# Nanobody variants against a bacterial SnoaL-like domain-containing protein

Our target is a bacterial SnoaL-like domain-containing protein: MNTLEIANKLVALCKEGKFDEARVLYAPEAVSVEAGGPPGQSREAVGLAAIQAKGEWWTANHEVHSWQVAGPWPHDDRFIVGFKFDVTMKPTKQRFTMEEMALYTVKDGKIVREEFFYSMGQ

Our starting nanobody, numbered sequentially along the chain, is: EVQLVESGGGLVQPGGSLRLSCAASGFTFSKYNMSWVRQAPGKGLEWIGRIDTDGDTLYNPSLKSLVTISRDNSKNTLYLQMNSLRAEDTATYYCARLGMEDSTVSGGFKHYAFYWGQGTTVTVSS

Co-folded model of the target and the binder:
């Protein structure tokens, strides 16, 4: 699959709420990068197993009320997708609207990198 | 720029008490929910509790009897009082800014908060 075909399939799966199934599009060595975290912890999850573990932690700690997916916006070997979630963080019971952009990099027909960006309430 | 600076860590004997402070700057402190999070050596992050803009608290049930979170909006300072400390309470303690009372857009999959302090280390040892 080329970059656009991968981007369209990712968006279609995410719109259906099939976020775990979308990982079939990822290379085993894929890297996921978060925009923030504690200074003593890496913001990278290296490899598909680490990405899956991060997703499992997130799902266990959040209640998703609704979601929206925007895009894709492709260019060369990369594409951007927008995500918007209405979630409750279970440990704090605090409810947020989470909005982020994700930059995906494609190599050899697989996603090798995802990098998250989000608006910071100033 | 948003800054959170923890202080008050150190060596304490089992059964002892400590009060940690977090000095906040670069944002309107009174508009944000705040949290304390800790990480013991070789362990993952453990949520301690949060305090909202009205001063209401919610605690990790396993720590509820040992900790008290408070805030002083006039000093832009968050506090964590810890009592009856045990060896397993040895950790780096982080101050963290949560979202505002209104909708705040923040992404990612790993963490309870986007802004974190550098942490202060508490060692409980005889």
């Amino acid at each position: 699959m080329n970059t656009l075909e991968i981007a369209n399939k990712l968006v279609a799966l995410c719109k259906e709420g099939k976020f775990d199934e979308a990982r079939v599009l990822y290379a085993p060595e894929a890297v996921s990068v978060e925009a923030g975290g504690p200074p003593g912890q890496s913001r990278e999850a290296v490899g598909l197993a680490a990405i899956q573990a991060k997703g499992e932690w997130w799902t266990a700690n959040h209640e998703v009320h609704s979601w929206q997916v925007a895009g894709p916006w492709p260019h060369d070997d990369r594409f951007i997708v927008g995500f918007k979630f209405d979630v409750t963080m279970k440990p704090t019971k605090q409810r947020f609207t989470m909005e982020e952009m994700a930059l995906y990099t494609v190599k050899d027909g697989k996603i090798v990198r995802e990098e998250f960006f989000y608006s910071m309430g100033q | 720029e948003v800054q959170l600076v923890e202080s008050g860590g150190g060596l304490v004997q089992p059964g002892g008490s400590l009060r940690l402070s977090c000095a906040a700057s670069g944002f309107t402190f009174s508009k944000y929910n705040m949290s304390w999070v800790r990480q013991a050596p070789g362990k993952g992050l453990e949520w301690i509790g949060r305090i909202d803009t009205d001063g209401d608290t919610l605690y990790n049930p396993s720590l509820k009897s040992l900790v008290t979170i408070s805030r002083d909006n006039s000093k832009n300072t968050l506090y964590l009082q810890m009592n009856s400390l045990r060896a397993e309470d040895t950790a780096t303690y982080y101050c963290a800014r949560l979202g505002m009372e209104d909708s705040t857009v923040s992404g990612g999959f790993k963490h309870y908060a986007f802004y974190w302090g550098q942490g202060t280390t508490v060692t409980v040892s005889s």

The structures and binding changes here all come from a model's assessment of each variant's interface, so they are computed, not measured.

## The three CDR loops

We begin with Arg50Leu in the binder's CDR2 and Leu98Gln in its CDR3. These swaps are predicted to reduce affinity for the target. One removes a positive charge, and the other makes a greasy position polar. Neither this candidate nor the parent sequence, our best design so far, can be placed reliably on the target, so contacts offer no explanation.

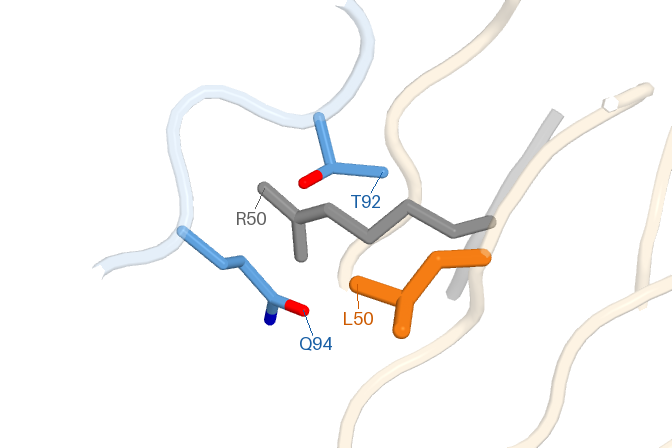
Arg50Leu near target Thr92 and Gln94, with the old side chain gray, the new one orange and target residues blue. Throughout, dashed lines are the polar contacts of just the one model drawn; some don't hold up in repeat predictions, and the text doesn't count them.

As for Ser103His with Phe109Met, both in CDR3, this candidate is expected to bind more loosely. The loop gains a ring at one position and loses one at another. With no dependable structure, we cannot say which matters, and we keep neither.

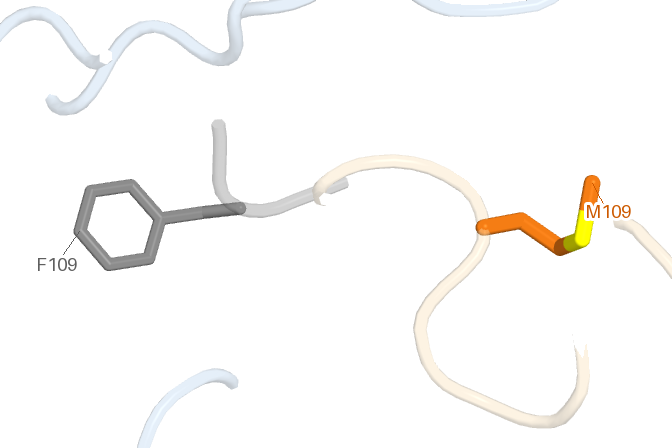
Phe109Met, with the old binder laid onto the new pose and no target residue close enough to draw.

In the variant with Arg97Lys and Val105Ala, again in CDR3, the modelled interaction is weakened. Lysine keeps the charge, while alanine trims away hydrophobic surface. Both look like modest changes, but the placement is too uncertain to reveal their roles.

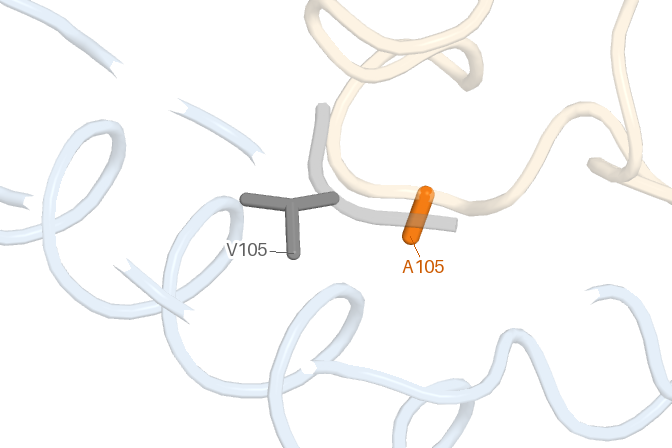
Val105Ala, with the old binder laid onto the new pose and no target residue within drawing range.

The CDR2 swaps Arg50Asn and Leu58Glu are predicted to lower affinity. Both move the loop toward negative charge, though without a settled pose we cannot tie the loss to that.

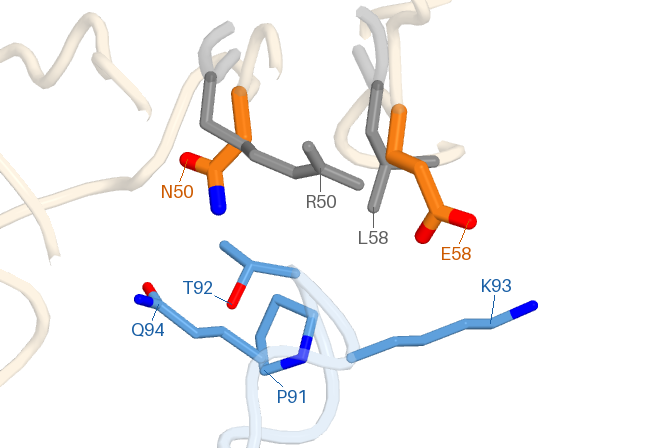
Arg50Asn and Leu58Glu beside target Pro91, Thr92, Lys93 and Gln94.

With Asn33Glu in CDR1 and Gly99Ile in CDR3, the binder is expected to hold the target more loosely. We add a charge and replace a flexible glycine with a branched side chain. Again there are no trustworthy contacts, and the parent sequence stays.

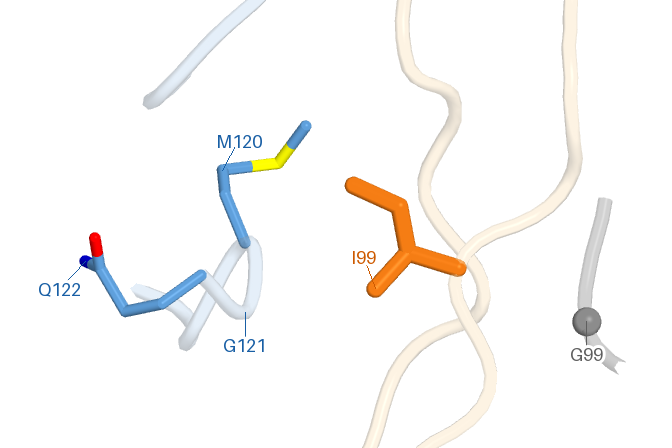
Gly99Ile near target Met120, Gly121 and Gln122, with the old binder laid onto the new pose.

In the Tyr112Phe variant, the computed interaction is roughly preserved. This CDR3 swap keeps the aromatic ring and removes only its hydroxyl. The pose remains uncertain, and the swap is not adopted here.

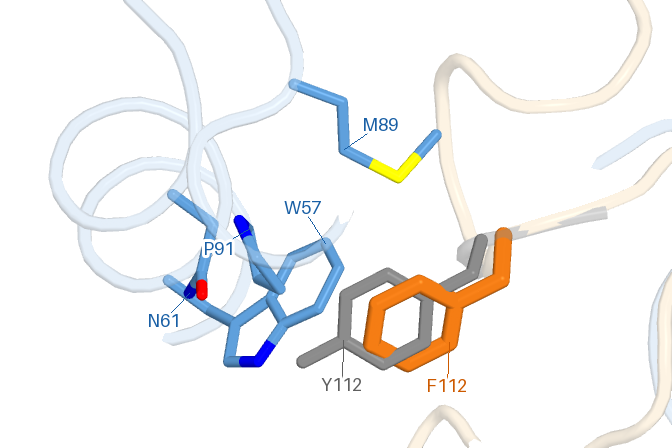
Tyr112Phe among target Trp57, Asn61, Met89 and Pro91.

The Phe114Trp swap reduces predicted affinity. It enlarges an aromatic side chain near the end of CDR3, but the model cannot tell us reliably what either ring meets. We keep phenylalanine.

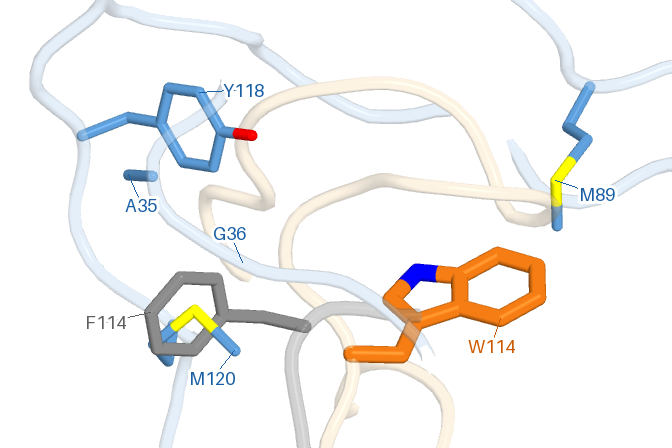
Phe114Trp with target Ala35, Gly36, Met89, Tyr118 and Met120.

What about Arg50Ser alone, back in CDR2? It is expected to bind more loosely. All three candidates lacking this arginine have now fallen behind, which suggests that its length or charge is useful, although we have no firm contacts to support that.

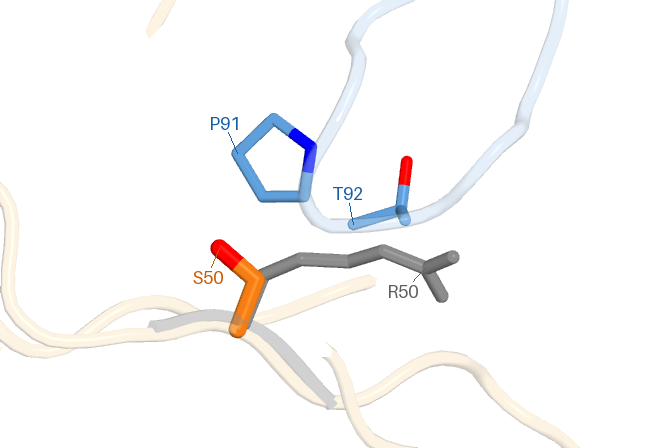
Arg50Ser near target Pro91 and Thr92, with the old binder laid onto the new pose.

In the variant combining Asn33Val in CDR1 with Gly108Tyr in CDR3, the modelled interaction is weakened. A polar amide becomes hydrophobic, and a glycine gains a large ring. The placement is unresolved, so the cause is too, and our starting design remains the parent sequence.

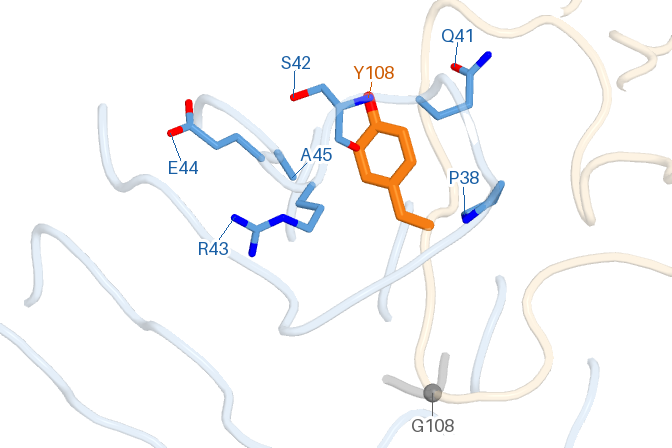
Gly108Tyr near target Pro38 and Gln41 through Ala45, with the old binder laid onto the new pose.

## The middle of CDR3

The Ser106Gln swap is predicted to enhance affinity for the target. Where the serine design has no reliable placement, this candidate has one, with binder Gln106 resting against target Tyr118. Glutamine is longer than serine but still polar, so it plausibly reaches that ring and helps seat the loop. We carry Gln106 forward.

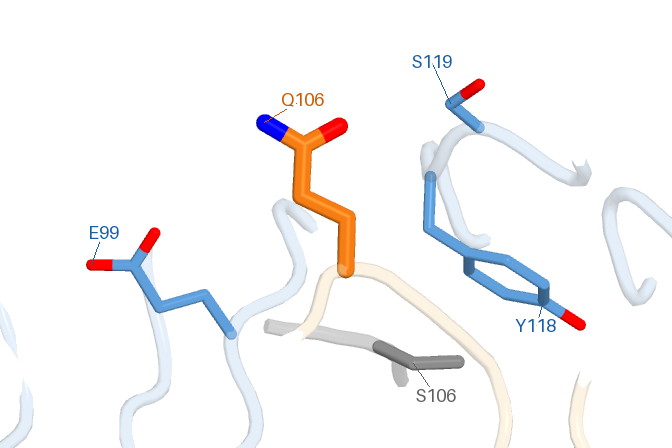
Ser106Gln beside target Glu99, Tyr118 and Ser119.

Put Gly108Glu and Phe109Trp on this new parent sequence, and it is expected to bind far more loosely. Before the swaps, binder Gly108 just grazes target Glu34, Met98, Glu100 and Tyr118. Binder Phe109 nestles among target Trp58, His62, Phe85 and Met98, with its backbone hydrogen-bonded to that histidine. Afterward, the reliable pose is gone. A new acid near two target glutamates could be repelled, or tryptophan could be too wide. We keep neither.

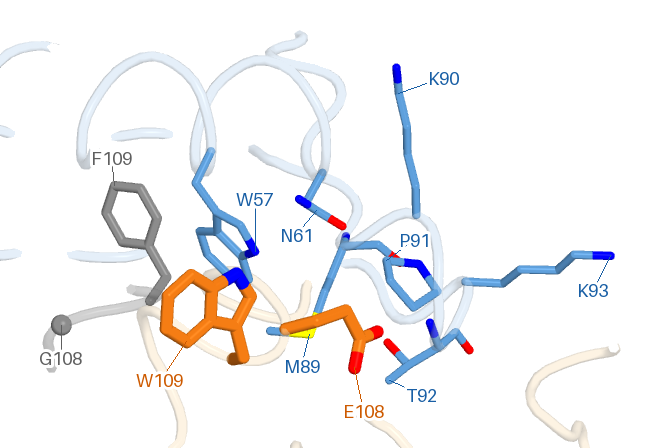
Gly108Glu and Phe109Trp laid onto the earlier pose, with target Trp57, Asn61 and Met89 through Lys93.

In the variant with Val105Leu and Phe109Met, the computed interaction is greatly weakened. In the parent sequence, binder Val105 lies against target Phe96 and Met98, and its backbone pairs with those of target Thr97 and Glu99. The candidate has no dependable placement. Valine favors extended strands, so leucine may suit this pairing less well, while methionine gives up the ring that meets target Trp58 and Phe85. Either swap could be responsible, and both are dropped.

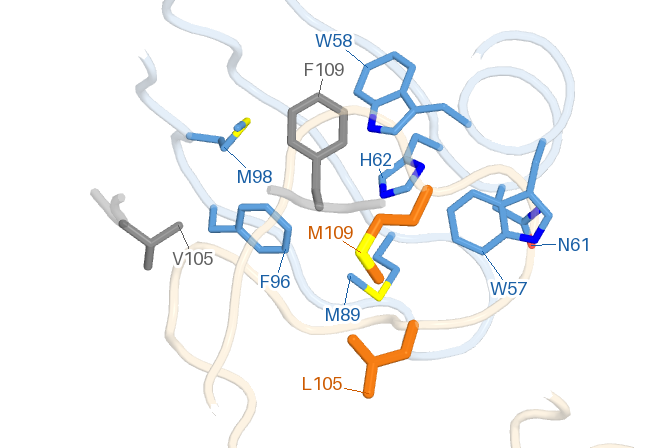
Val105Leu and Phe109Met laid onto the earlier pose, with target residues including Trp58, His62, Phe96 and Met98.

The Gly107Ser swap sharply reduces predicted affinity. Binder Gly107 hydrogen-bonds to target Glu99, backbone to backbone, and with serine the model can no longer place the binder with confidence. This time a single swap is responsible. The position probably needs a backbone shape that favors glycine, or has no room for a side chain. Glycine stays.

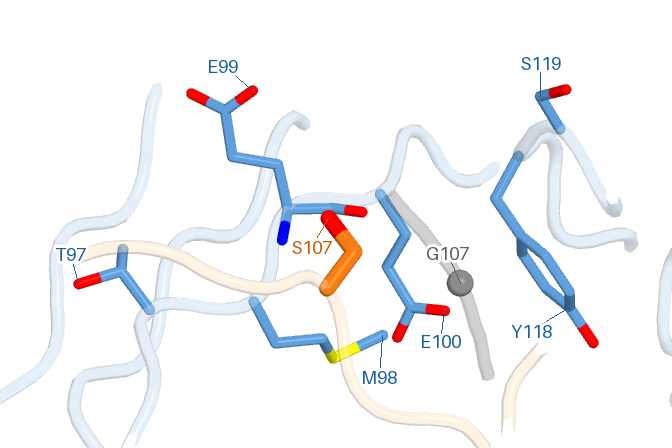
Gly107Ser laid onto the earlier pose, with target Thr97 through Glu100, Tyr118 and Ser119.

## Along the two flanks of CDR3

As for Gly99Pro with His111Tyr, this candidate is expected to bind far more tightly. Binder Pro99 keeps glycine's backbone hydrogen bond to target Gln94 and adds contact with target Met89 and Phe96. Binder Tyr111, like the histidine, touches target Gly37 and Pro38, but it also reaches Gly36 and Gln41 in that loop and hydrogen-bonds to the backbone of target Ser42.

The surrounding contacts shift too. Binder Tyr94, in the framework, gains a hydrogen bond to the backbone of target Pro39, for example, while binder Arg50 loses its bond to the backbone of target Thr92. Proline may stiffen CDR3 while covering a hydrophobic patch, and tyrosine may fit the target loop more fully. We cannot divide the credit, and both go forward.

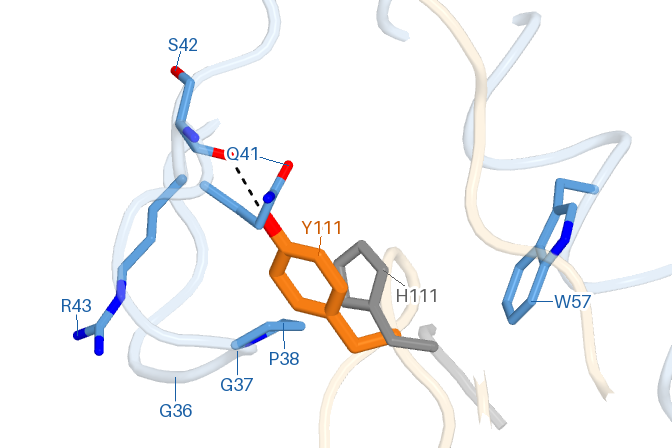
His111Tyr with target Gly36 through Pro38, Gln41 through Arg43, and Trp57.

In the variant with Glu101Ser and Tyr111Phe, the modelled interaction is much weaker. Binder Glu101 lies along target Gln94 and Arg95 and hydrogen-bonds to the arginine's backbone, whereas serine hardly reaches either. Binder Phe111 keeps target Gly37 and Pro38 but loses the tyrosine's other contacts, including the bond to target Ser42. Binder Lys110 gains salt bridges to target Glu34 and Glu100, but binder Tyr94 and Phe109 lose hydrogen bonds. Lost polar anchoring may explain the drop, though this pair alone cannot tell us which swap matters. The parent sequence stands.

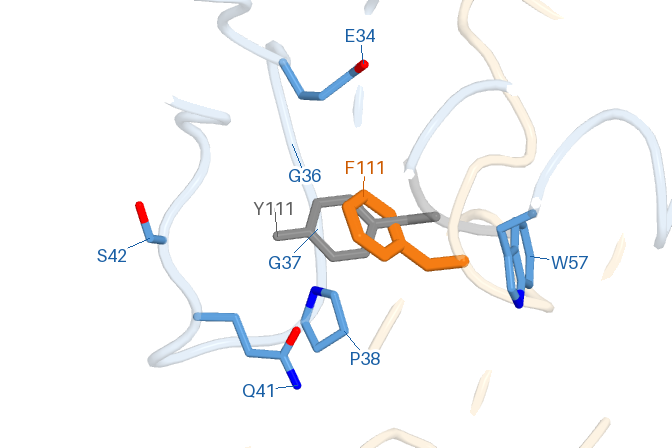
Tyr111Phe with target Glu34, Gly36 through Pro38, Gln41, Ser42 and Trp57.

The Phe109Arg and Tyr112Phe swaps greatly enhance predicted affinity. In the current parent sequence, binder Phe109 touches target Trp58, Phe85, Met98, Glu100 and Phe116, and its backbone bonds to target Glu34. Arginine keeps all of these except the methionine and adds a salt bridge to target Glu100. Binder Phe112 retains the tyrosine's contacts with target Trp57, Asn61, Met89 and Pro91, and adds target His62.

Why might arginine suit such an aromatic pocket? Its long chain and flat tip can lie against rings while its charge answers the acid among them. Tyr112Phe alone changes little on the starting design, which points toward arginine, but that is a different background with an uncertain pose. We carry both forward.

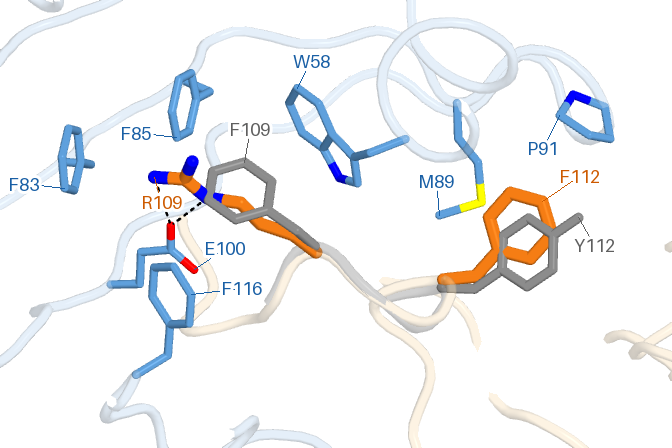
Phe109Arg and Tyr112Phe among target Trp58, Phe83, Phe85, Met89, Pro91, Glu100 and Phe116.

With Tyr115Met, at the end of CDR3, the candidate is expected to bind much like the parent sequence. Tyrosine leans on target Met120, and methionine meets the neighboring Gly121 instead. One contact near the target's tail seems about as useful as the other, so we leave tyrosine in place.

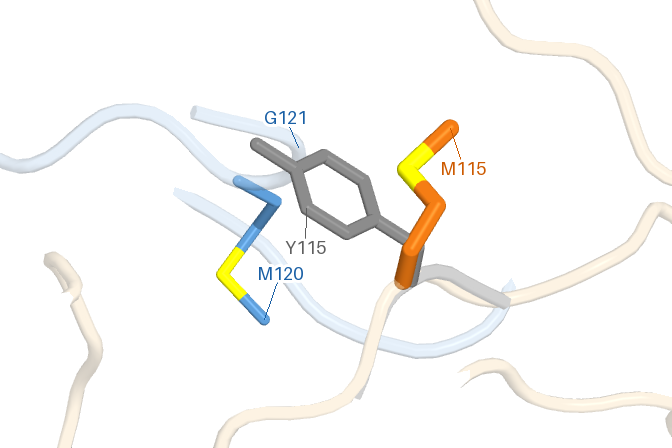
Tyr115Met beside target Met120 and Gly121.

In the variant with Tyr111Phe alone, the computed interaction is essentially preserved. The ring still touches target Gly37, Pro38 and Gln41, while the contact and hydrogen bond with target Ser42 disappear. The ring therefore seems to matter more than its hydroxyl. That makes Glu101Ser the likelier cause of the earlier paired loss, although the parent sequence has since changed. We retain tyrosine.

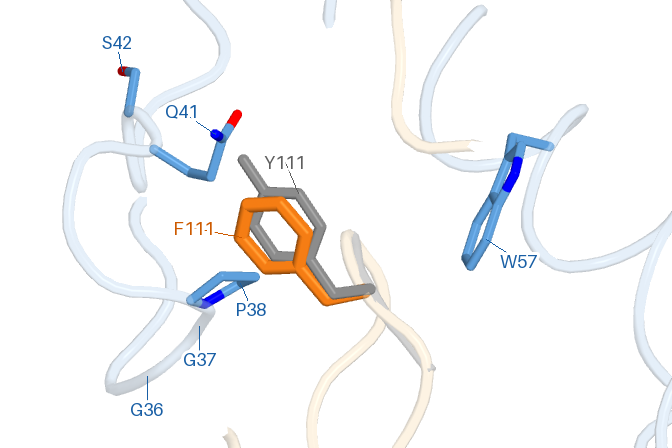
Tyr111Phe with target Gly36 through Pro38, Gln41, Ser42 and Trp57.

## The interface as a whole

The best design carries Gly99Pro, Ser106Gln, Phe109Arg, His111Tyr and Tyr112Phe. It has a confidently modelled interface and is predicted to bind far better than the start.

Here is its sequence: EVQLVESGGGLVQPGGSLRLSCAASGFTFSKYNMSWVRQAPGKGLEWIGRIDTDGDTLYNPSLKSLVTISRDNSKNTLYLQMNSLRAEDTATYYCARLPMEDSTVQGGRKYFAFYWGQGTTVTVSS

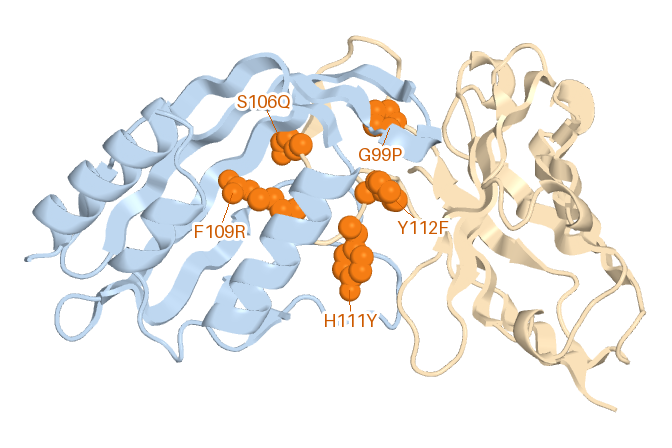
The whole final complex, with the target pale blue, the binder pale orange and side chains that differ from the start as orange spheres.

So what does this target want? The predictions favor a CDR3 that pairs its backbone with the target strand from Arg95 to Glu99, using binder Asp102, Ser103, Val105 and Gly107. They favor a long polar side chain at binder position 106, reaching target Tyr118, and probably arginine at binder position 109, where the target's aromatic pocket includes Glu100.

Around that core, the favored design has binder Pro99 against target Phe96, and binder Glu101 reaching target Gln94 and Arg95. Aromatic rings at binder positions 111 and 112 cover the target's Pro38 loop and the patch around its Trp57. Hydroxyls on those rings appear optional, and binder position 115 accepts tyrosine or methionine.

The clearest thing to avoid is replacing binder Gly107, where even serine brings a large predicted loss. More tentatively, because these swaps come in pairs, the predictions argue against giving the binder a short side chain at 101, leucine at 105, an acid at 108, or tryptophan or methionine at 109.